# Changing a helical minibinder against an AraC effector-binding domain

The target is an AraC effector-binding domain-containing protein, possibly just one domain of it: MPRMSNVELLRQREQPILCIKVKTNLGELPSIIGRSFARMAAYLKELGEQMTDVPFVAFPDYENMDEDNMLIQIGFPVSKKLPEKEDIKPDVIPEGKIAFCMYRGSYAELMPVYEDMIKWIKENGFESAGISYEYYYNGIEYPESEYLTKIVIALK

The starting design is a 91-residue minibinder: MDDIFDALEDIIREFRKFIRKHHHHDHDDDDDDDDEEYEEELDELDELWRDFIKELKKSNPSPKTIFFVIIILPAFLVAMFIYYFNLAQNN

The two are predicted to dock like this:
């Protein structure tokens, strides 16, 4: 089985999420991402709720990021709209057209996957909305060669 | 620019090895230990990361290099979170 699946076109359904959306910089990424996921997990436990899928990070404007200015969205898929707490907010991943791909392997090889997906989108007559989502299916206890990642690029 | 890619990969791999060795012999007697260890590991990664970013900025990295760093670090952080989150669920 290849390490990268075919790129597939799909119309995704609206997906309720719990999320933190933040503007940040490269220097603060470990603190922002790591602590945000921990806070959201604690909040789900407080509410007696569970994720309905795996955690994700989204880049809502991935073409315009740089080391000092990046917008990221850190999220958990959930079954329903949940109440907000501080910067933890309910939101949705909207219904719409997407291109997606499954990738099995080290994170160091994610760049070629993105490049192939962007090429596929253009060659097939679609246009990226400039938004990507990365869904992460396993933890660091797995060998690097077995990390399973879903990459989604929203289409116009 | 290949040197920056190699440096980032080395940092992530060495930190992953460090985390795995520390949890080889975990005991489930105290659920709070997993939360404290997660926070301690984030603090250690934060220190290593700040040093890496200082060196990266000195190199005047290309936009492609920046994108590479942006997509690999969040992936590792989420994988780290999943690992610790699953330990807490098993307790």
């Amino acid at each position: 089985m290849p390490r990268m699946s075919n790129v597939e076109l799909l119309r995704q359904r609206e997906q309720p999420i719990l999320c933190i959306k933040v503007k940040t910089n490269l220097g603060e990424l470990p603190s922002i991402i790591g602590r945000s996921f921990a806070r959201m997990a604690a909040y789900l436990k407080e509410l007696g709720e569970q994720m309905t899928d795996v955690p994700f990070v989204a880049f809502p404007d991935y073409e315009n990021m740089d080391e000092d200015n990046m917008l990221i969205q850190i999220g958990f898929p959930v079954s329903k709209k949940l109440p907000e707490k501080e910067d933890i907010k309910p939101d949705v991943i909207p219904e719409g057209k997407i291109a997606f791909c499954m990738y099995r392997g080290s994170y160091a090889e994610l760049m070629p996957v993105y490049e192939d997906m962007i090429k596929w989108i253009k060659e097939n007559g679609f246009e990226s909305a400039g938004i990507s989502y990365e869904y992460y299916y396993n933890g660091i206890e797995y060998p690097e060669s077995e990390y399973l990642t879903k990459i989604v690029i929203a289409l116009k | 620019m290949d040197d920056i890619f190699d440096a980032l990969e080395d940092i992530i791999r060495e930190f992953r090895k460090f985390i795995r060795k520390h949890h080889h012999h975990d005991h489930d007697d105290d659920d709070d230990d997993d939360d404290e260890e997660y926070e301690e590991e984030l603090d250690e990664l934060d220190e290593l990361w700040r040093d890496f970013i200082k060196e990266l900025k000195k190199s005047n990295p290309s936009p492609k290099t920046i994108f590479f760093v942006i997509i690999i670090l969040p992936a590792f952080l989420v994988a780290m979170f999943i690992y610790y989150f699953n330990l807490a669920q098993n307790n």

The binder's third helix lies along a largely hydrophobic site that includes target I33, F37, Y107, M111 and Y136. Its second helix meets the target helix spanning L26 to A42, and its first reaches the target loop around I140. All structures and binding outcomes here come from computation, and none from experiment.

## R to P at position 13, K to T at 57, I to L at 82

Problem: What follows from one change in each binder helix?

Solution: The mutant is predicted to be strongly deleterious. Binder positions 13 and 57 lose salt bridges to target E144 and D68, while L82 trades target N138 and G139 for F37. Proline may also disturb the first helix, but the causes cannot be separated.

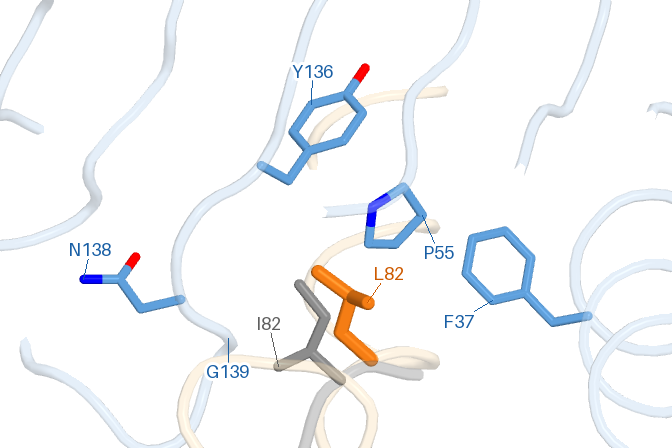
I to L at position 82, with the old side chain gray, the new one orange, and target F37, P55, Y136, N138 and G139 blue. Here and below, any dashes link polar atoms that lie close in one sampled model; a bond that most other predictions lack is treated as absent in the text.

## A to D at position 75

Problem: How does an acid fare midway along the third helix?

Solution: The change is predicted to be neutral and is not kept. Like alanine, binder D75 touches target Y107 and Y136, and it adds L110. The small side chain and nearby tyrosine hydroxyls may make the charge tolerable.

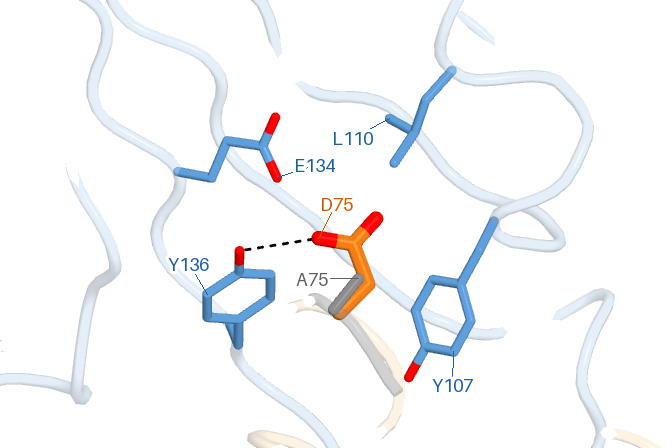
A to D at position 75, with target Y107, L110, E134 and Y136.

## R to N at position 16, D to E at 46, V to A at 69, F to S at 85

Problem: What if three side chains shrink and a second-helix acid lengthens?

Solution: The calculation strongly disfavors the mutant. Binder N16 keeps a hydrogen bond to target Y147 but loses those to the I140 and Y142 backbone. Binder A69 only grazes target L26, S85 leaves target A41 and M51, and E46 remains marginal. Several losses plausibly add up.

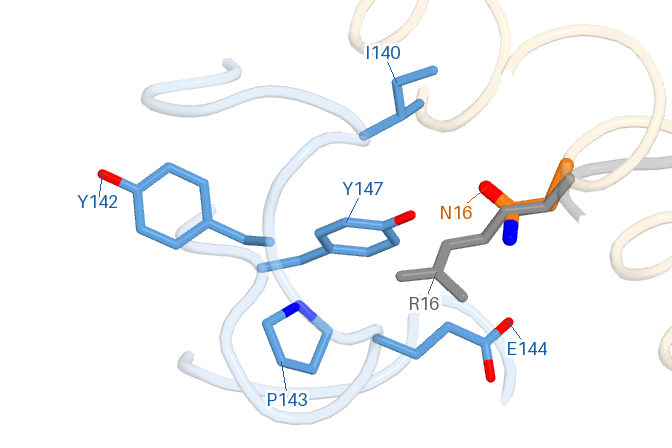
R to N at position 16, with target I140, Y142, E144 and Y147.

## V to N at position 78

Problem: What does a polar amide do in this third-helix position?

Solution: It is predicted to be harmless, though without gain, so valine stays. Binder N78 retains target F37 and Y136 and gives up P55, suggesting some tolerance for a small polar group.

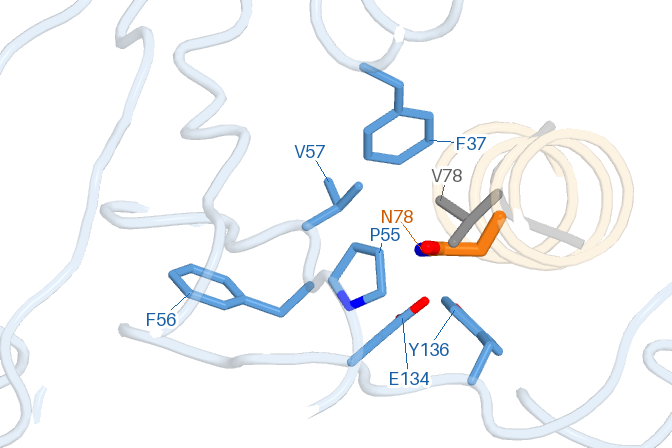
V to N at position 78, with target F37, P55 and Y136.

## L to I at position 42, W to F at 49, I to K at 71

Problem: How do two second-helix hydrophobic swaps combine with a third-helix lysine?

Solution: The result is computed to be very unfavorable. Binder K71 gains a salt bridge to target E134 and hydrogen bonds to Y114 and S132, but abandons L110 and M111. Binder F49 lacks the indole NH that bonded to target L26's backbone, and I42 shifts from target G34 to S31. The new polar contacts apparently fail to repay the losses.

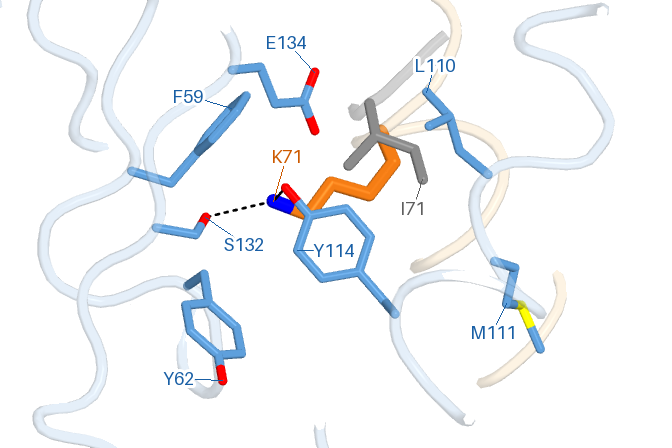
I to K at position 71, with target L110, M111, Y114, S132 and E134.

## L to K at position 77

Problem: How does a lone lysine substitution in the third helix fare?

Solution: It is predicted to be very harmful. Binder K77 still lies against target P30 and I33, which offer its charge no partner, so the cost is probably that of shielding it from water. Binder Y38 also loses its hold on target G34.

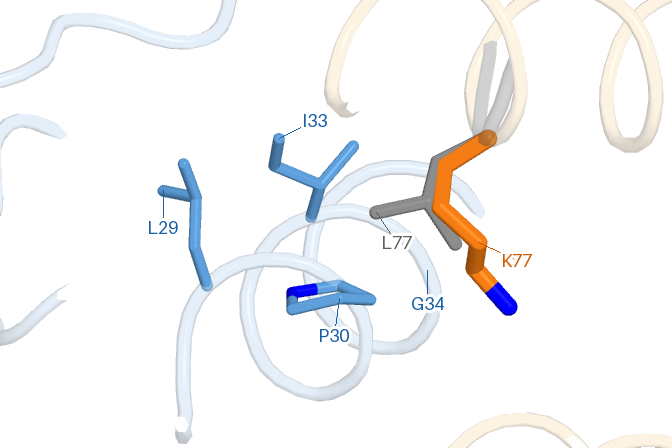
L to K at position 77, with target P30 and I33.

## M to F at position 80

Problem: What happens when this third-helix methionine becomes aromatic?

Solution: The calculation disfavors it. Binder F80 rests on target I140, which methionine hardly reached. However, binder L42, L45 and W49 lose packing on target G34, P30 and L26, respectively, so the rigid ring may shift the second helix.

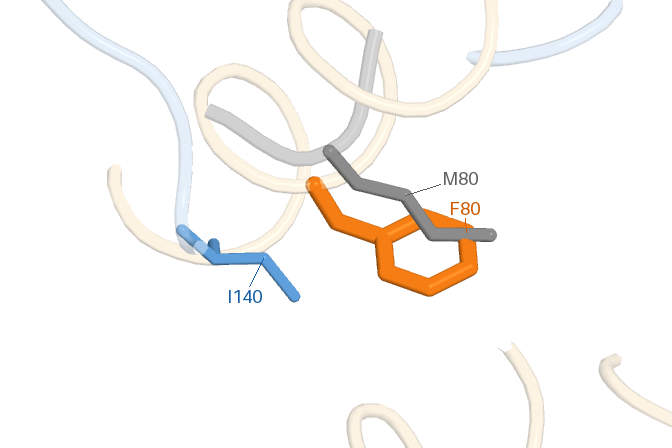
M to F at position 80, with target I140.

## K to E at position 57, K to Q at 64, F to L at 68

Problem: What follows from three changes around the junction of the second and third helices?

Solution: The mutant is predicted to be deleterious. Replacing the lysines removes salt bridges to target D68 and E115, and binder L68 keeps target M111 but loses A108. Poorer charge matching is a plausible cause, though it is not isolated.

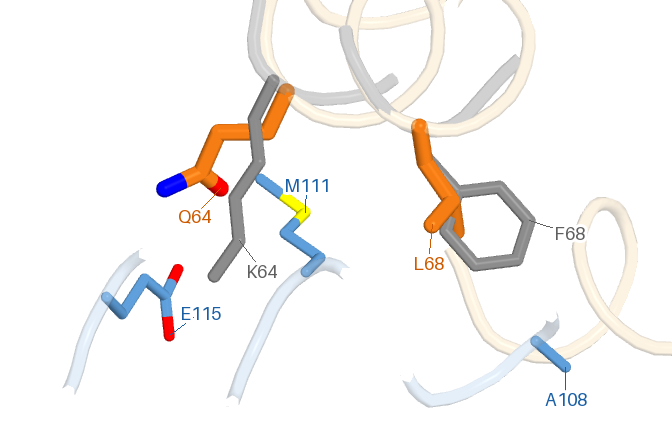
F to L at position 68 and K to Q at 64, with target A108, M111 and E115.

## F to Y at position 85

Problem: What does an added hydroxyl do late in the third helix?

Solution: The change is predicted to be beneficial, and the mutant becomes the best design so far. Both rings sit on target A41 and M51, and no new hydrogen bond appears. The contacts do not clearly explain the gain.

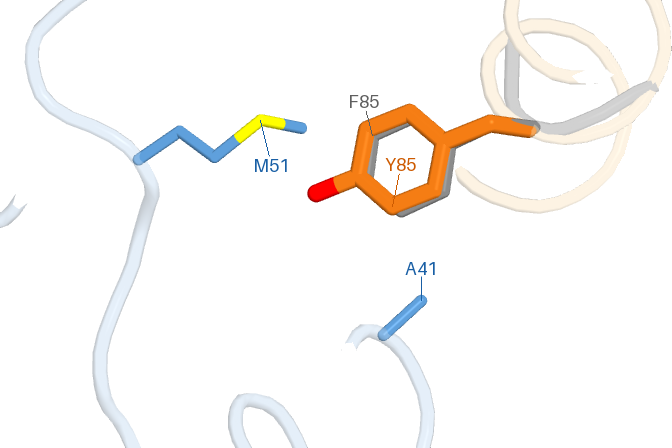
F to Y at position 85, with target A41 and M51.

## D to R at position 35, D to Q at 46, A to R at 79

Problem: How do longer side chains fare in the second and third helices?

Solution: The calculation favors the mutant, and all three changes carry forward. Binder R79 keeps alanine's backbone hydrogen bond with target I140 and adds bonds to the N138 and L148 backbone and to T149. Binder Q46 bonds to the backbone of target G27 and S31, where aspartate scarcely made contact. Binder R35 newly reaches target A38. Longer hydrogen-bond donors seem to suit these spots, though the credit is shared.

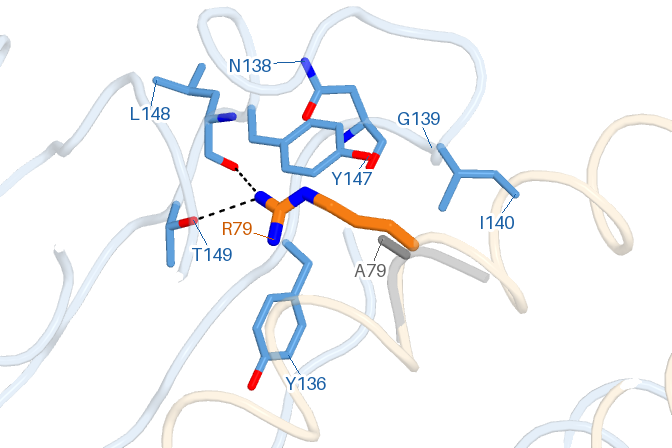
A to R at position 79, with target Y136, N138, I140, Y147, L148 and T149.

## Y to K at position 38, E to K at 39, Q to S at 46

Problem: What do two lysines and a serine do to the second helix?

Solution: They are computed to be unfavorable. All three positions lose steady contact, including backbone hydrogen bonds to target G27, S31 and G34. Binder K39 also puts a positive charge where glutamate paired with target R35.

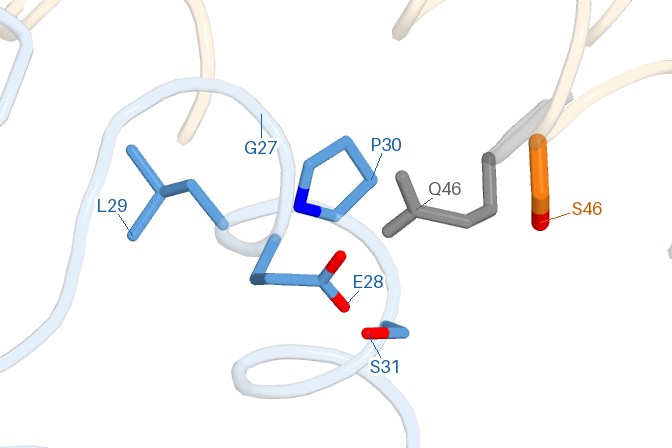
Q to S at position 46, with target G27, E28, P30 and S31.

## I to L at position 12, Y to G at 38, I to L at 66, L to V at 77

Problem: How do three aliphatic swaps and a second-helix glycine fare?

Solution: The mutant is predicted to be neutral and is set aside. Binder L12 keeps target Y107, while L66 loosens from target D66 and E67. Binder V77 holds target P30 and I33 without lysine's charge. Binder G38 loses all steady contact, suggesting that tyrosine is dispensable in this combination.

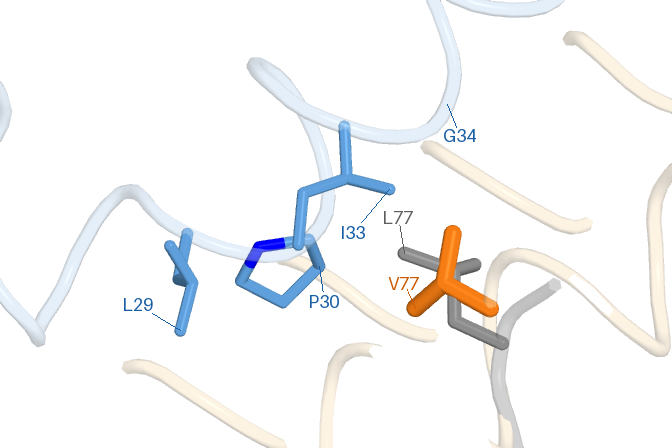
L to V at position 77, with target P30 and I33.

## E to Y at position 9, I to L at 12, I to V at 53, F to E at 68

Problem: What if the first helix gains a ring and the third loses one, alongside two conservative swaps?

Solution: The changes are predicted to be helpful, giving a new best design so far. Binder Y9 settles on target Y107 and A108, replacing an acid close to target E144. Binder L12, V53 and E68 keep their predecessors' partners: target Y107, L26 with G27, and M111, respectively. Added packing and less repulsion at position 9 offer a likely but unisolated explanation.

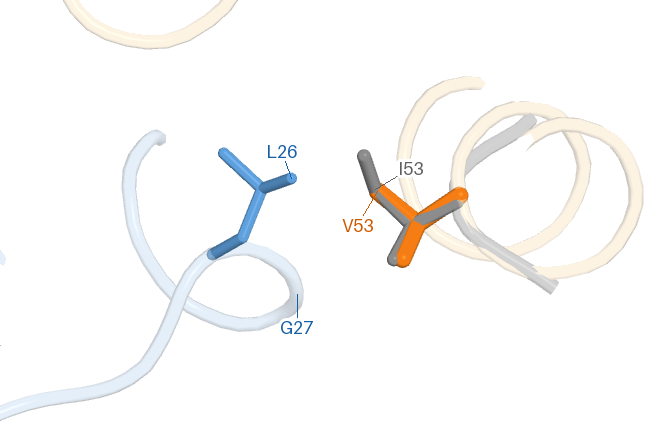
I to V at position 53, with target L26 and G27.

## L to I at position 42, L to A at 56, L to V at 73

Problem: What happens when three leucines in the second and third helices become other nonpolar residues?

Solution: The changes are predicted to be harmless, but are not adopted. Binder I42 retains only target G34, V73 only target L29, and A56 gives up a faint contact with target L26. Binder L45 picks up target P30, perhaps compensating.

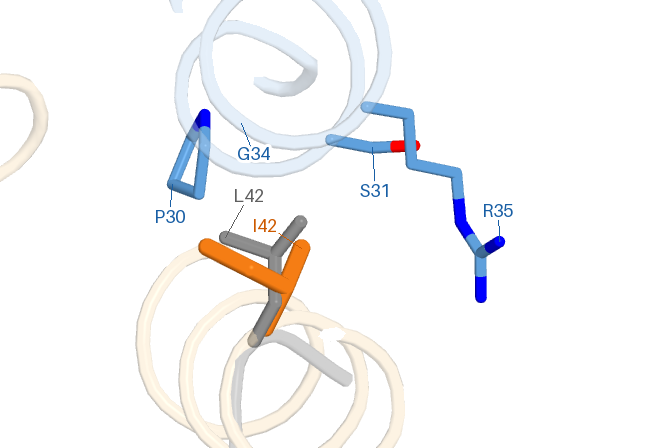
L to I at position 42, with target P30, G34 and R35.

## L to E at position 56

Problem: How does an acid fare late in the second helix?

Solution: It is predicted to be harmful. Leucine only brushed target L26, whereas binder E56 sits near target E67. Since alanine was tolerated in the previous mutant, repulsion is a likelier cause than lost packing.

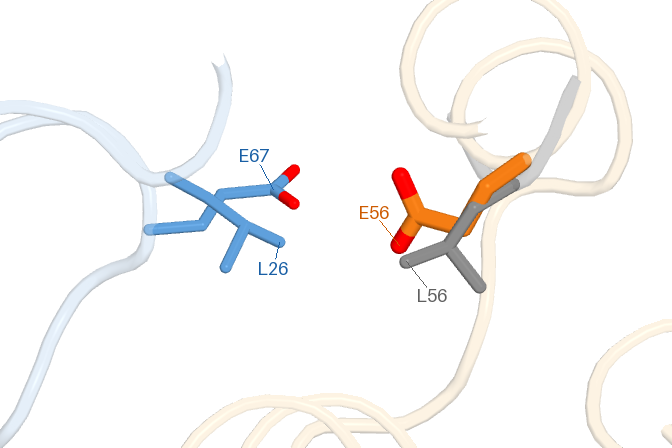
L to E at position 56, with target L26 and E67.

## R to E at position 20, L to Y at 77, R to E at 79, F to M at 81

Problem: What do two charge reversals and two third-helix size changes do?

Solution: The calculation strongly disfavors them. Binder E79 loses arginine's hydrogen bonds to target N138, L148 and T149, and M81 keeps target F37 but loses A41 and F76. Binder E20 moves from target E141 to I140, while Y77 adds target G34. The lost arginine network probably contributes, though no change is tested alone.

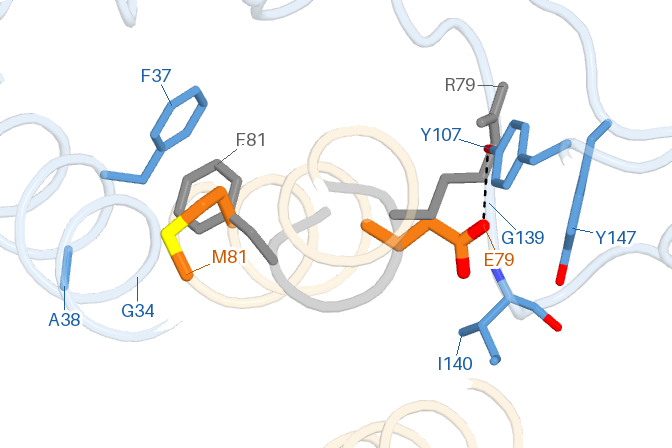
R to E at position 79 and F to M at 81, with target F37, G139, I140 and Y147.

## The final design

The best design overall carries Y9, L12, R35, Q46, V53, E68, R79 and Y85: MDDIFDALYDILREFRKFIRKHHHHDHDDDDDDDREEYEEELDELQELWRDFVKELKKSNPSPKTIFEVIIILPAFLVRMFIYYYNLAQNN

The calculation favors it strongly over the start and models its interface with confidence.

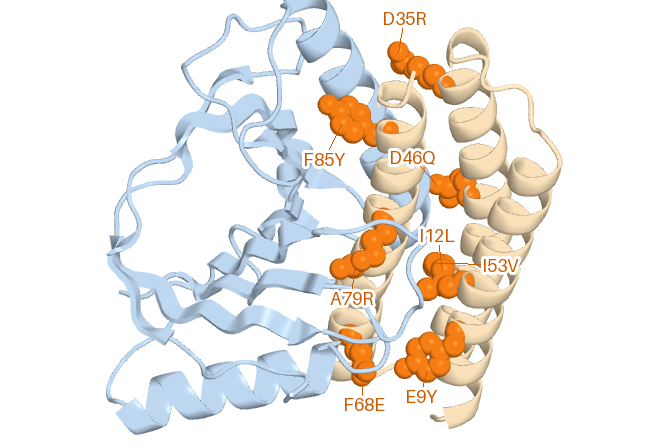
The final complex, with the target pale blue, the binder pale orange and the changed side chains as orange spheres.

## What this target wants

The predictions favor a largely hydrophobic third helix, with binder F67, I70, I71, L77 and F81 covering the site and tyrosine at 85. Position 77 suits an aliphatic residue, while 75 and 78 each tolerate a small polar one.

Around that core, the favored designs reach the target backbone with hydrogen-bond donors at binder R16, Q46, W49 and R79, and set binder Y9 against target Y107. They also pair charges: binder R13, K57 and K64 with target E144, D68 and E115, and binder E39 and D43 with target R35. Most of this evidence comes from combined changes.

The clearest things to avoid, according to the predictions, are lysine at binder position 77, glutamate at 56 and phenylalanine at 80.